Substitutions in a nanobody against a DUF309 domain-containing protein

The target is a DUF309 domain-containing protein from a Planctomycetota bacterium, possibly one domain of the whole.

Target sequence: MTEAPFRAAVELFNQARYLAAHELFDELWEAVEGGDSDFYKGLVQASIALHHFEEGNLEGAAMLYRGHRRSLAGFLPRHGGVDVARFLEDMQTFLGPVIRREPAPSFEDAPRPKIELR

Starting nanobody: QVQLVESGGGLVRTGGSLRLSCAASGSSYGYRAYKWYRQAPGLQREWIATIRTDGSVSYASSVEGRFTGSRENEETVYLYLNNLEPEDTAVYYCEVTVGEYYSSYWGQGTQVTVSS

Structure prediction before any mutation:
């Protein structure tokens, strides 16, 4: 049962508190047994990717972004109350162009990804 | 480049024991959790144990009480297989997550065969 710790991590992520969010997702990743391991790992990687993006470390952000997509691929389209398909799309919209060094809208022109719980 | 090598597999009779080893190399730091998996022919890979950075261990219910994981150091973990049954026959794999990017590395696996 994913409960208060997971919701707390999601709230931090949605507040753009990415380093703090990654710490809670990492605790969940360390604690989980079996098949949900990659689900939490993908959320750790997304969180710290956005942290590195804000710090200007685009290579680190790119590595973590690619890892996050691999980790979450098996949880499409939804898992644990999260619309994984939408989250992957939002992350790609936000980080894809910047990480590929493409001409992209400024980061103020793209909405930050959110994890929507239901 | 991080490399992971499993060893210690073999043929053993029902009720027997084996010790599997997983040795990592290629980085001087950043080794996080190790996980043990196994895969029997025609079946999906099954998670069996997680050995955390602090050395604590979680087990799948199918092996709890029979298998014991331990961590010798950052680069070496073990899985002690006790009271083996033919259903434990599989290739056993080790995975390590490394560094600030949470990169995963896998070994080639070690065969465990349990005869009746």
């Amino acid at each position: 049962m994913t409960e208060a710790p997971f919701r707390a991590a999601v709230e931090l992520f949605n507040q753009a508190r990415y380093l703090a969010a990654h710490e809670l997702f990492d605790e969940l990743w360390e604690a989980v047994e079996g098949g949900d391991s990659d689900f939490y790992k993908g959320l750790v990687q997304a969180s710290i990717a956005l942290h590195h993006f804000e710090e200007g470390n685009l290579e680190g952000a790119a590595m973590l972004y690619r890892g996050h997509r691999r980790s979450l691929a098996g949880f499409l389209p939804r898992h644990g109350g999260v619309d994984v398909a939408r989250f992957l799309e939002d992350m790609q919209t936000f980080l894809g162009p910047v990480i590929r060094r493409e001409p992209a809208p400024s980061f103020e022109d793209a909405p930050r990804p959110k994890i929507e719980l239901r | 480049q991080v490399q992971l090598v499993e060893s210690g597999g073999g043929l053993v009779r029902t009720g027997g024991s084996l010790r599997l080893s997983c040795a990592a190399s290629g980085s001087s730091y950043g080794y996080r959790a190790y996980k043990w998996y196994r895969q029997a022919p025609g079946l999906q890979r099954e998670w069996i144990a997680t050995i955390r950075t602090d050395g604590s261990v979680s087990y799948a219910s199918s092996v709890e009480g029979r298998f014991t994981g331990s961590r010798e150091n950052e680069e070496t973990v073990y899985l002690y297989l006790n009271n083996l049954e033919p259903e434990d026959t599989a290739v056993y794999y080790c995975e390590v997550t490394v560094g600030e990017y949470y990169s995963s590395y896998w070994g080639q696996g070690t065969q465990v065969t349990v005869s009746s």

Residues are numbered sequentially along each chain, not by an antibody scheme. All structures and effects are computational: a prediction, not an assay, decides each outcome.

The nanobody starts against a mostly helical surface. In CDR1, R32 and A33 rest on target W29, and K35 hydrogen-bonds to target S37. CDR2 and framework W47 meet target E30 and the loop after it. In CDR3, Y101 lies on target G60, M63 and L64, while Y102 sits among target D26, W29, K41, V44 and Q45. Each mutant is compared with the parent sequence, the best design up to that point.

1. Y59->V in CDR2 is paired with S104->Y in CDR3. Y59 only grazes target E33, while S104 hydrogen-bonds to target K41. The modelled interface deteriorates sharply, and the mutant has no reliable placement. A ring may be too bulky beside K41, but either substitution could be responsible.

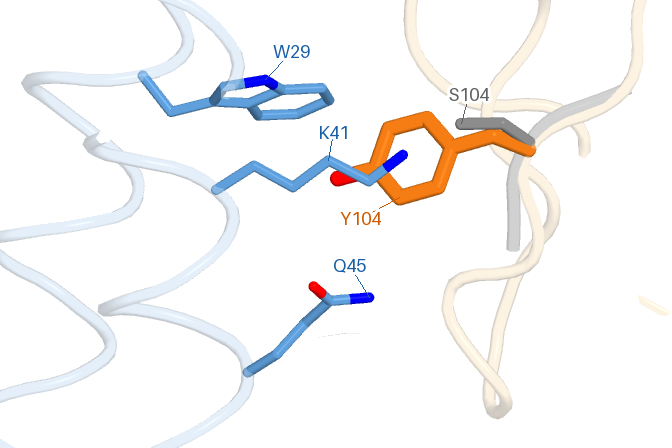
S104->Y laid onto the parent's pose near target W29, K41 and Q45, with the old side chain gray, the new one orange and target residues blue. Only one of the repeated predictions is pictured each time, with dashes for its possible hydrogen bonds; a bond that most other predictions lack is treated as absent in the text.

2. T53->W and T97->Q replace a CDR2 threonine that brushes target E30 and a CDR3 threonine lying against target W29. Predicted binding is much weaker. No convincing complex emerges; both side chains grow, so crowding at either site is plausible.

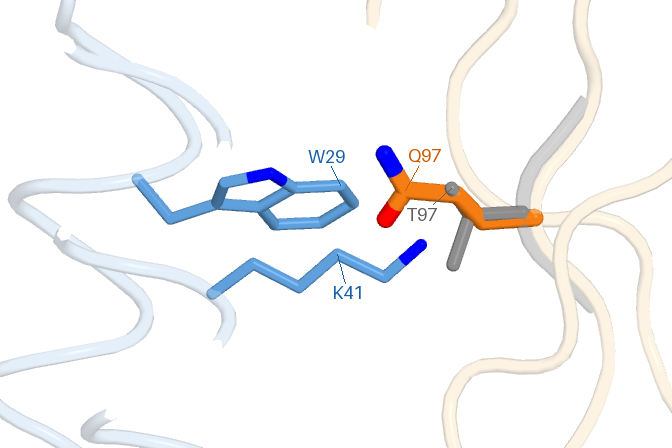
T97->Q laid onto the parent's pose, with target W29 and K41.

3. T53->N alters the light touch on target E30, and S104->R replaces the serine bonded to target K41. The pair is predicted to be strongly deleterious, and the docking becomes uncertain. Arginine could repel the positive K41, although its effect cannot be separated from the asparagine's.

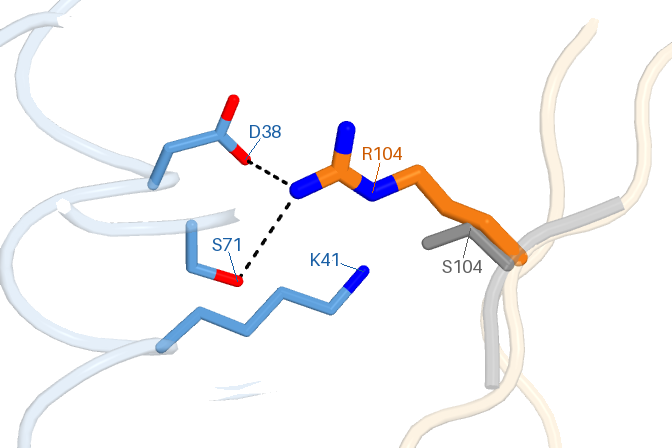
S104->R with target D38, K41 and S71.

4. A33->L enlarges a CDR1 side chain that rests on target W29. The modelled interface improves greatly. Leucine reaches both W29 and target E30, and the neighboring binder R32 gains a salt bridge to E30. The added hydrocarbon probably fills space that alanine leaves open. A33->L enters the parent sequence.

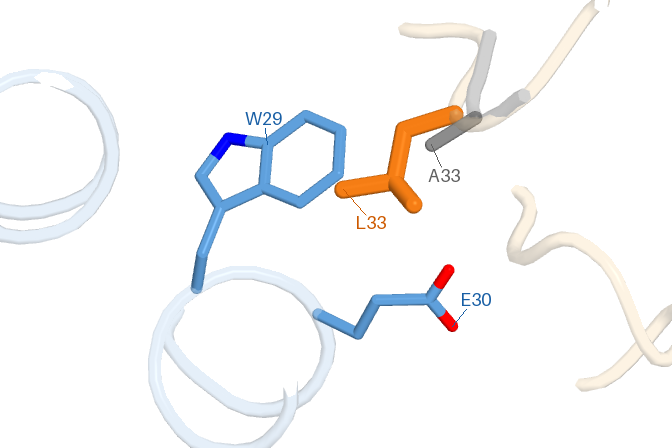
A33->L with target W29 and E30.

5. Y102->F removes the hydroxyl from the CDR3 tyrosine that hydrogen-bonds to target D26 and nestles among W29, K41, V44 and Q45. Predicted binding is far weaker. The ring keeps its other neighbors but loses D26, and binder L33 and T53 lose contacts with target E30. The hydroxyl appears to anchor the ring and help position the wider interface.

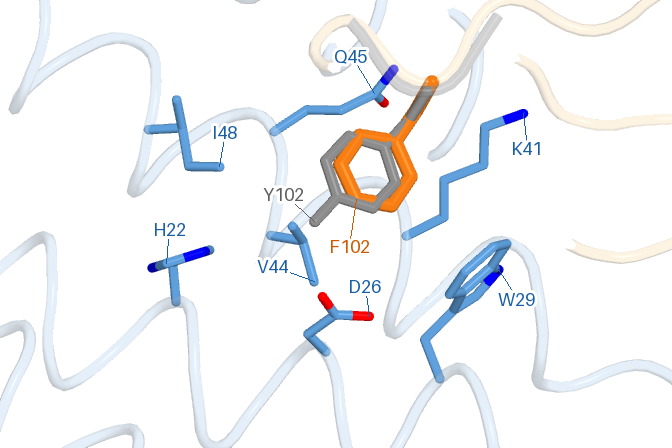
Y102->F with target H22, D26, W29, K41, V44, Q45 and I48.

6. Y101->F makes the same change one position earlier, where the ring covers target G60, M63 and L64 and the backbone bonds to target Q45. This is predicted to be neutral. Phenylalanine preserves all these contacts, suggesting that this nonpolar patch has little use for a hydroxyl. The parent keeps Y101.

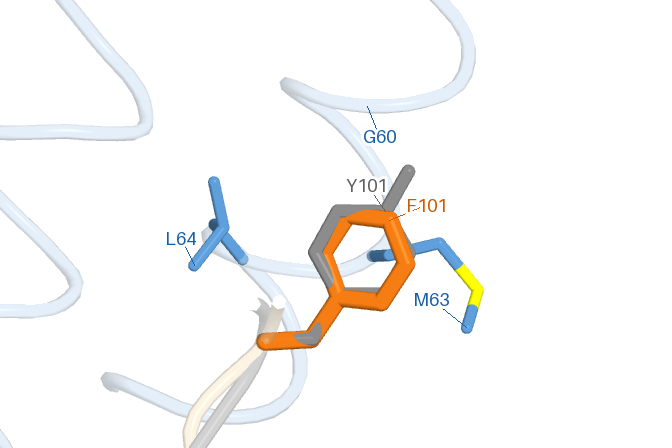
Y101->F with target G60, M63 and L64.

7. R32->K swaps one positive side chain for another in CDR1, where arginine forms salt bridges with target D26 and E30 and leans on W29. The modelled interface deteriorates. Lysine has the same partners, so the contacts alone do not explain this. Arginine's broad, flat guanidinium group may suit the acids and the tryptophan ring better.

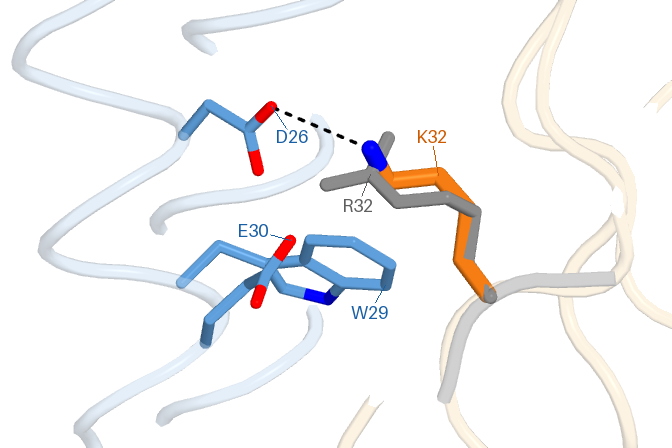
R32->K with target D26, W29 and E30.

8. Y102->I puts a branched aliphatic residue in place of the ring that bonds to target D26 and fits between W29, K41, V44 and Q45. The substitution is predicted to be highly deleterious, leaving no dependable binding mode. Hydrophobicity alone seems insufficient, as isoleucine lacks tyrosine's reach, flat face and hydroxyl.

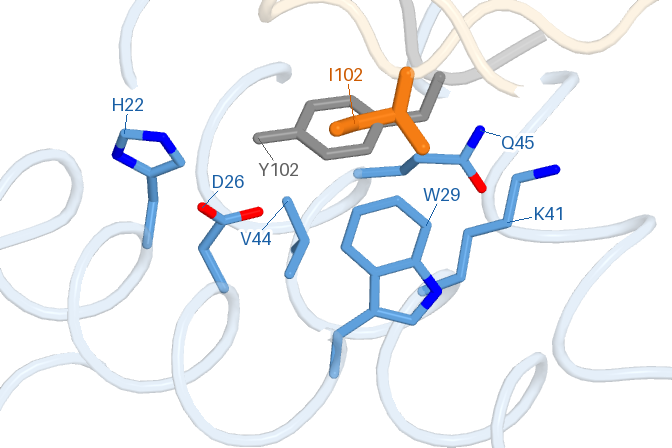
Y102->I with target H22, D26, W29, K41, V44 and Q45.

9. T50->K in CDR2 and S103->E in CDR3 change residues with no consistent target contact. Predicted binding is stronger. K50 hydrogen-bonds to the backbone of target W29, E30 and V32, whereas E103 only skims target M63. Binder T53 gains a backbone hydrogen bond to E30, and W47 leaves target E33. Lysine's amine suits the carbonyls exposed at a helix end and may be the main contributor, but neither substitution is tested alone. Both are carried forward.

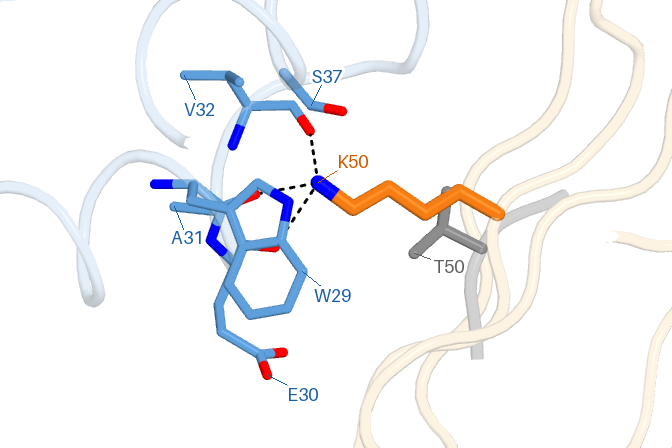
T50->K with target W29, E30, A31, V32 and S37.

10. T97->W places a large ring system where the CDR3 threonine meets target W29. The modelled interface deteriorates severely, and the nanobody finds no well-defined position. The space beside W29 is probably too tight for tryptophan.

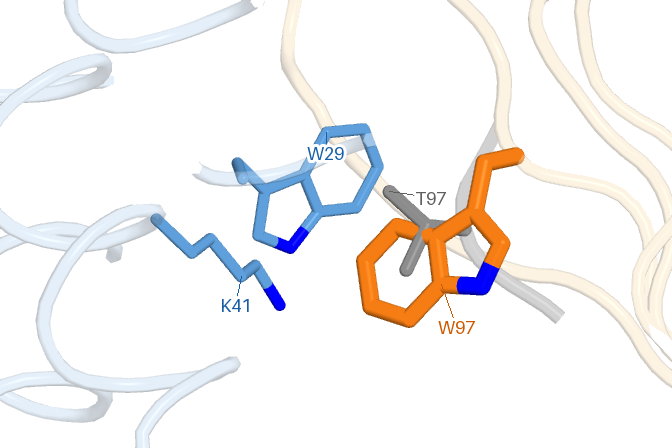
T97->W with target W29 and K41.

11. Y101->D brings a short acid to the position covering target G60, M63 and L64. Predicted binding is much weaker. The backbone bond to target Q45 survives, but only M63 remains against the side chain. Since phenylalanine is tolerated, the likely costs are lost ring packing and a charge on a nonpolar surface.

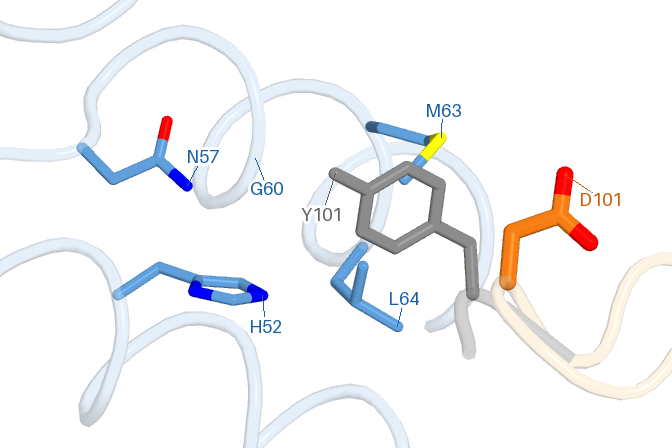
Y101->D with target H52, N57, G60, M63 and L64.

12. Y102->E replaces the tyrosine bonded to target D26, its ring now bordered by W29, K41, V44, Q45 and I48. The predicted effect is strongly deleterious, with no trustworthy arrangement of the complex. Glutamate presumably fails to fill the site and may repel D26 where tyrosine can donate a hydrogen bond.

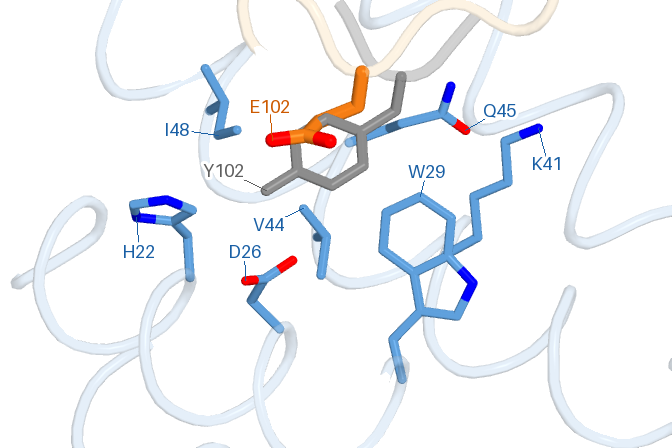
Y102->E with target H22, D26, W29, K41, V44, Q45 and I48.

13. K35->H changes a CDR1 lysine that hydrogen-bonds to target S37 and forms a salt bridge with target D38. The modelled interface improves. Histidine itself hardly reaches S37, but other binder residues adjust: K50 bonds to S37, E95 pairs with target K41 and no longer sits near the like-charged D38, and T97 bonds to K41. T53 loses its backbone bond to target E30. The gain seems indirect, with the shorter, largely uncharged side chain allowing a better polar network. H35 joins the parent sequence.

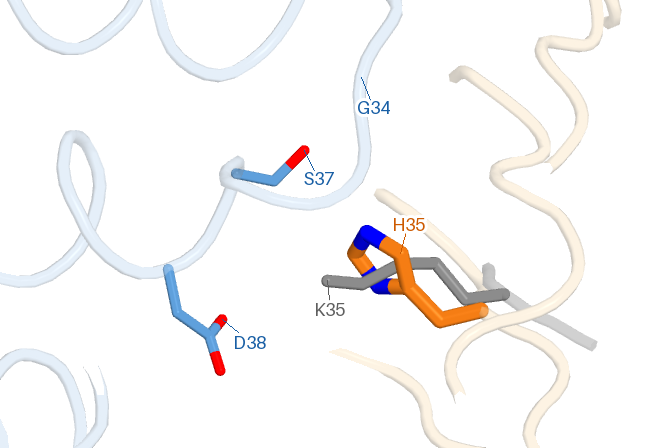
K35->H with target G34, S37 and D38.

14. L33->R is combined with R52->H in CDR2. L33 lies on target W29 and E30, and R52 hydrogen-bonds to the backbone of target E30, A31 and V32. Predicted binding is far weaker. R33 takes over the salt bridges to target D26 and E30, while binder R32 loses these and W29. The binder's new H52 keeps backbone bonding only to E30, which binder T53 now contacts more extensively. Competition between adjacent arginines and histidine's shorter reach could each contribute.

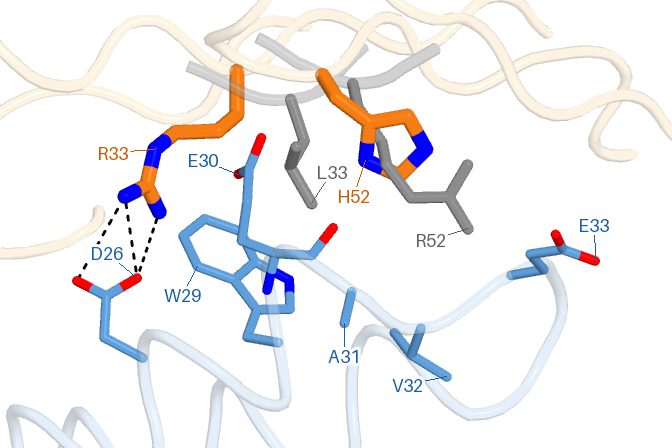
Binder R52->H and L33->R with target D26, W29, E30, A31, V32 and E33.

15. E95->Q removes the charge from the CDR3 glutamate paired with target K41. This is predicted to be deleterious. Glutamine makes no lasting target contact, and binder T97 and the Y102 backbone also lose their hydrogen bonds to K41. The salt bridge probably holds that flexible lysine where its other partners can reach it.

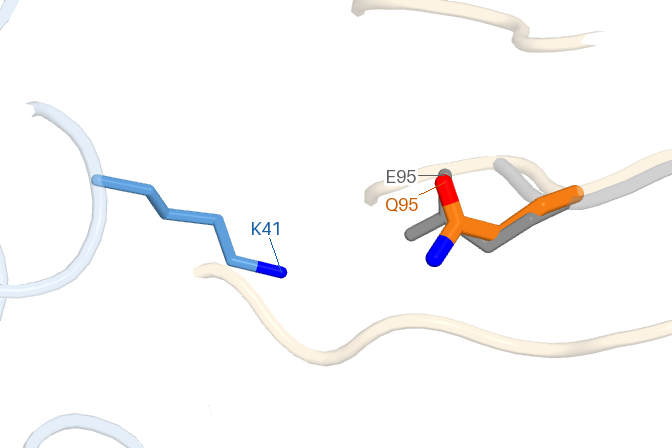
E95->Q with target K41.

16. L33->W further enlarges the side chain against target W29 and E30. The modelled interface deteriorates drastically, and no credible docking remains. With leucine favored over both alanine and tryptophan, the space appears to suit a medium-sized side chain.

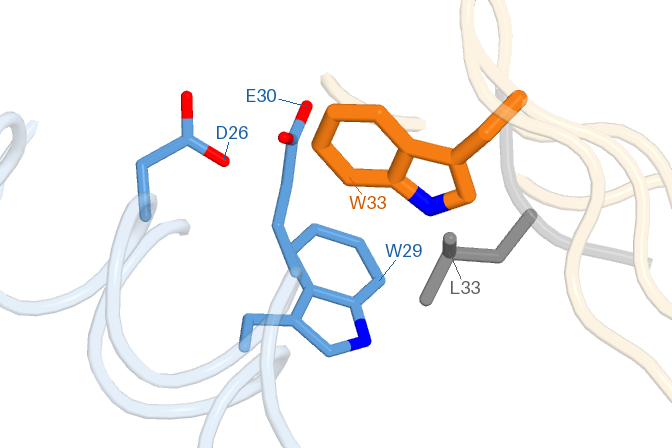
L33->W with target D26, W29 and E30.

17. R32->L substitutes hydrocarbon for the arginine that bridges target D26 and E30 and rests on W29. Predicted binding becomes much weaker. Leucine keeps W29 but cannot form salt bridges. Binder L33 and K50 also lose contacts with E30, and W47 with target G35. Set beside the smaller penalty for lysine, this suggests that positive charge matters most here, with arginine's shape adding to it.

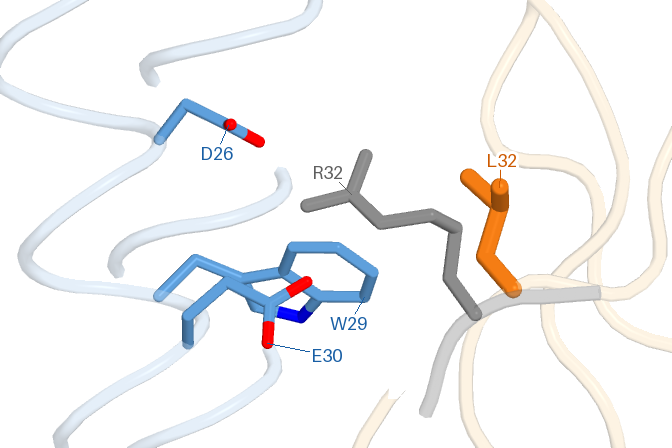
R32->L with target D26, W29 and E30.

18. T53->H replaces the CDR2 threonine now hydrogen-bonded to target E30. The modelled interface deteriorates. Histidine makes no stable target contact, and binder L33 loses its packing on E30 while K50 loses its bond to that residue's backbone. A compact hydroxyl side chain seems better placed to hold this glutamate.

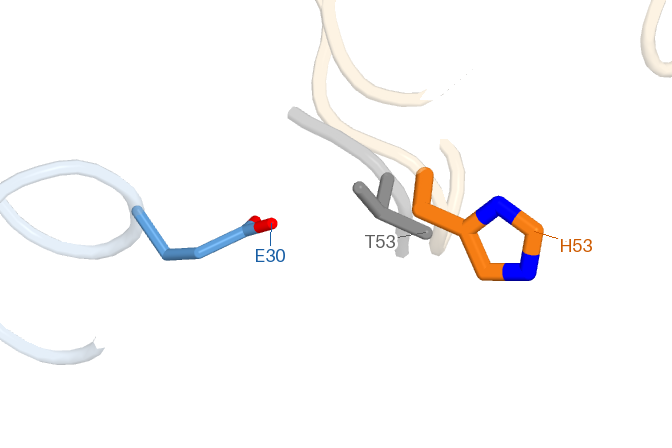
T53->H with target E30.

19. T97->S trims a methyl group from the threonine that touches target W29 and K41 and hydrogen-bonds to the latter. Predicted binding is essentially unchanged. Serine gives up packing on K41 but keeps the hydrogen bond and W29, so a small side chain with a hydroxyl appears sufficient. T97 stays.

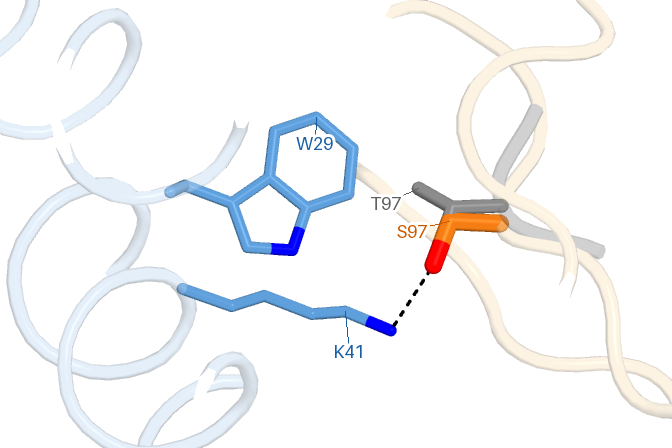
T97->S with target W29 and K41.

The best design overall is mutant 13, carrying A33->L, K35->H, T50->K and S103->E. Its interface is modelled with confidence, and its predicted binding is much stronger than that of the starting nanobody.

Final sequence: QVQLVESGGGLVRTGGSLRLSCAASGSSYGYRLYHWYRQAPGLQREWIAKIRTDGSVSYASSVEGRFTGSRENEETVYLYLNNLEPEDTAVYYCEVTVGEYYESYWGQGTQVTVSS

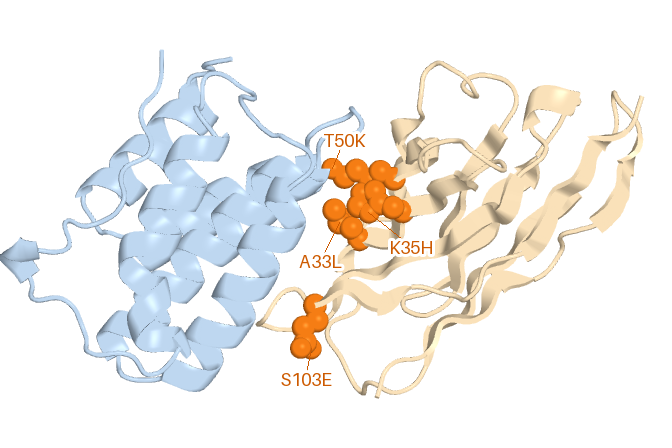
The whole final complex, with the target pale blue, the binder pale orange and side chains that differ from the start as orange spheres.

The predictions favor a binder built around target D26, W29, E30 and K41. Binder position 102 needs tyrosine, with both its ring and its hydroxyl, whereas the nonpolar patch under 101 accepts tyrosine or phenylalanine. Arginine at 32 best serves the two acids, and a medium-sized hydrophobic residue at 33 covers W29 and E30. Long, positive side chains at 50 and 52 reach the target backbone at the helix end, though neither is tested in isolation, and threonine at 53 bonds to E30. Target K41 is best met by glutamate at 95 and threonine or serine at 97, with serine retained at 104 and histidine preferred to lysine at 35. The predictions disfavor tryptophan at 33 or 97, histidine at 53, an acid at 101 or 102, and loss of charge at 32 or 95.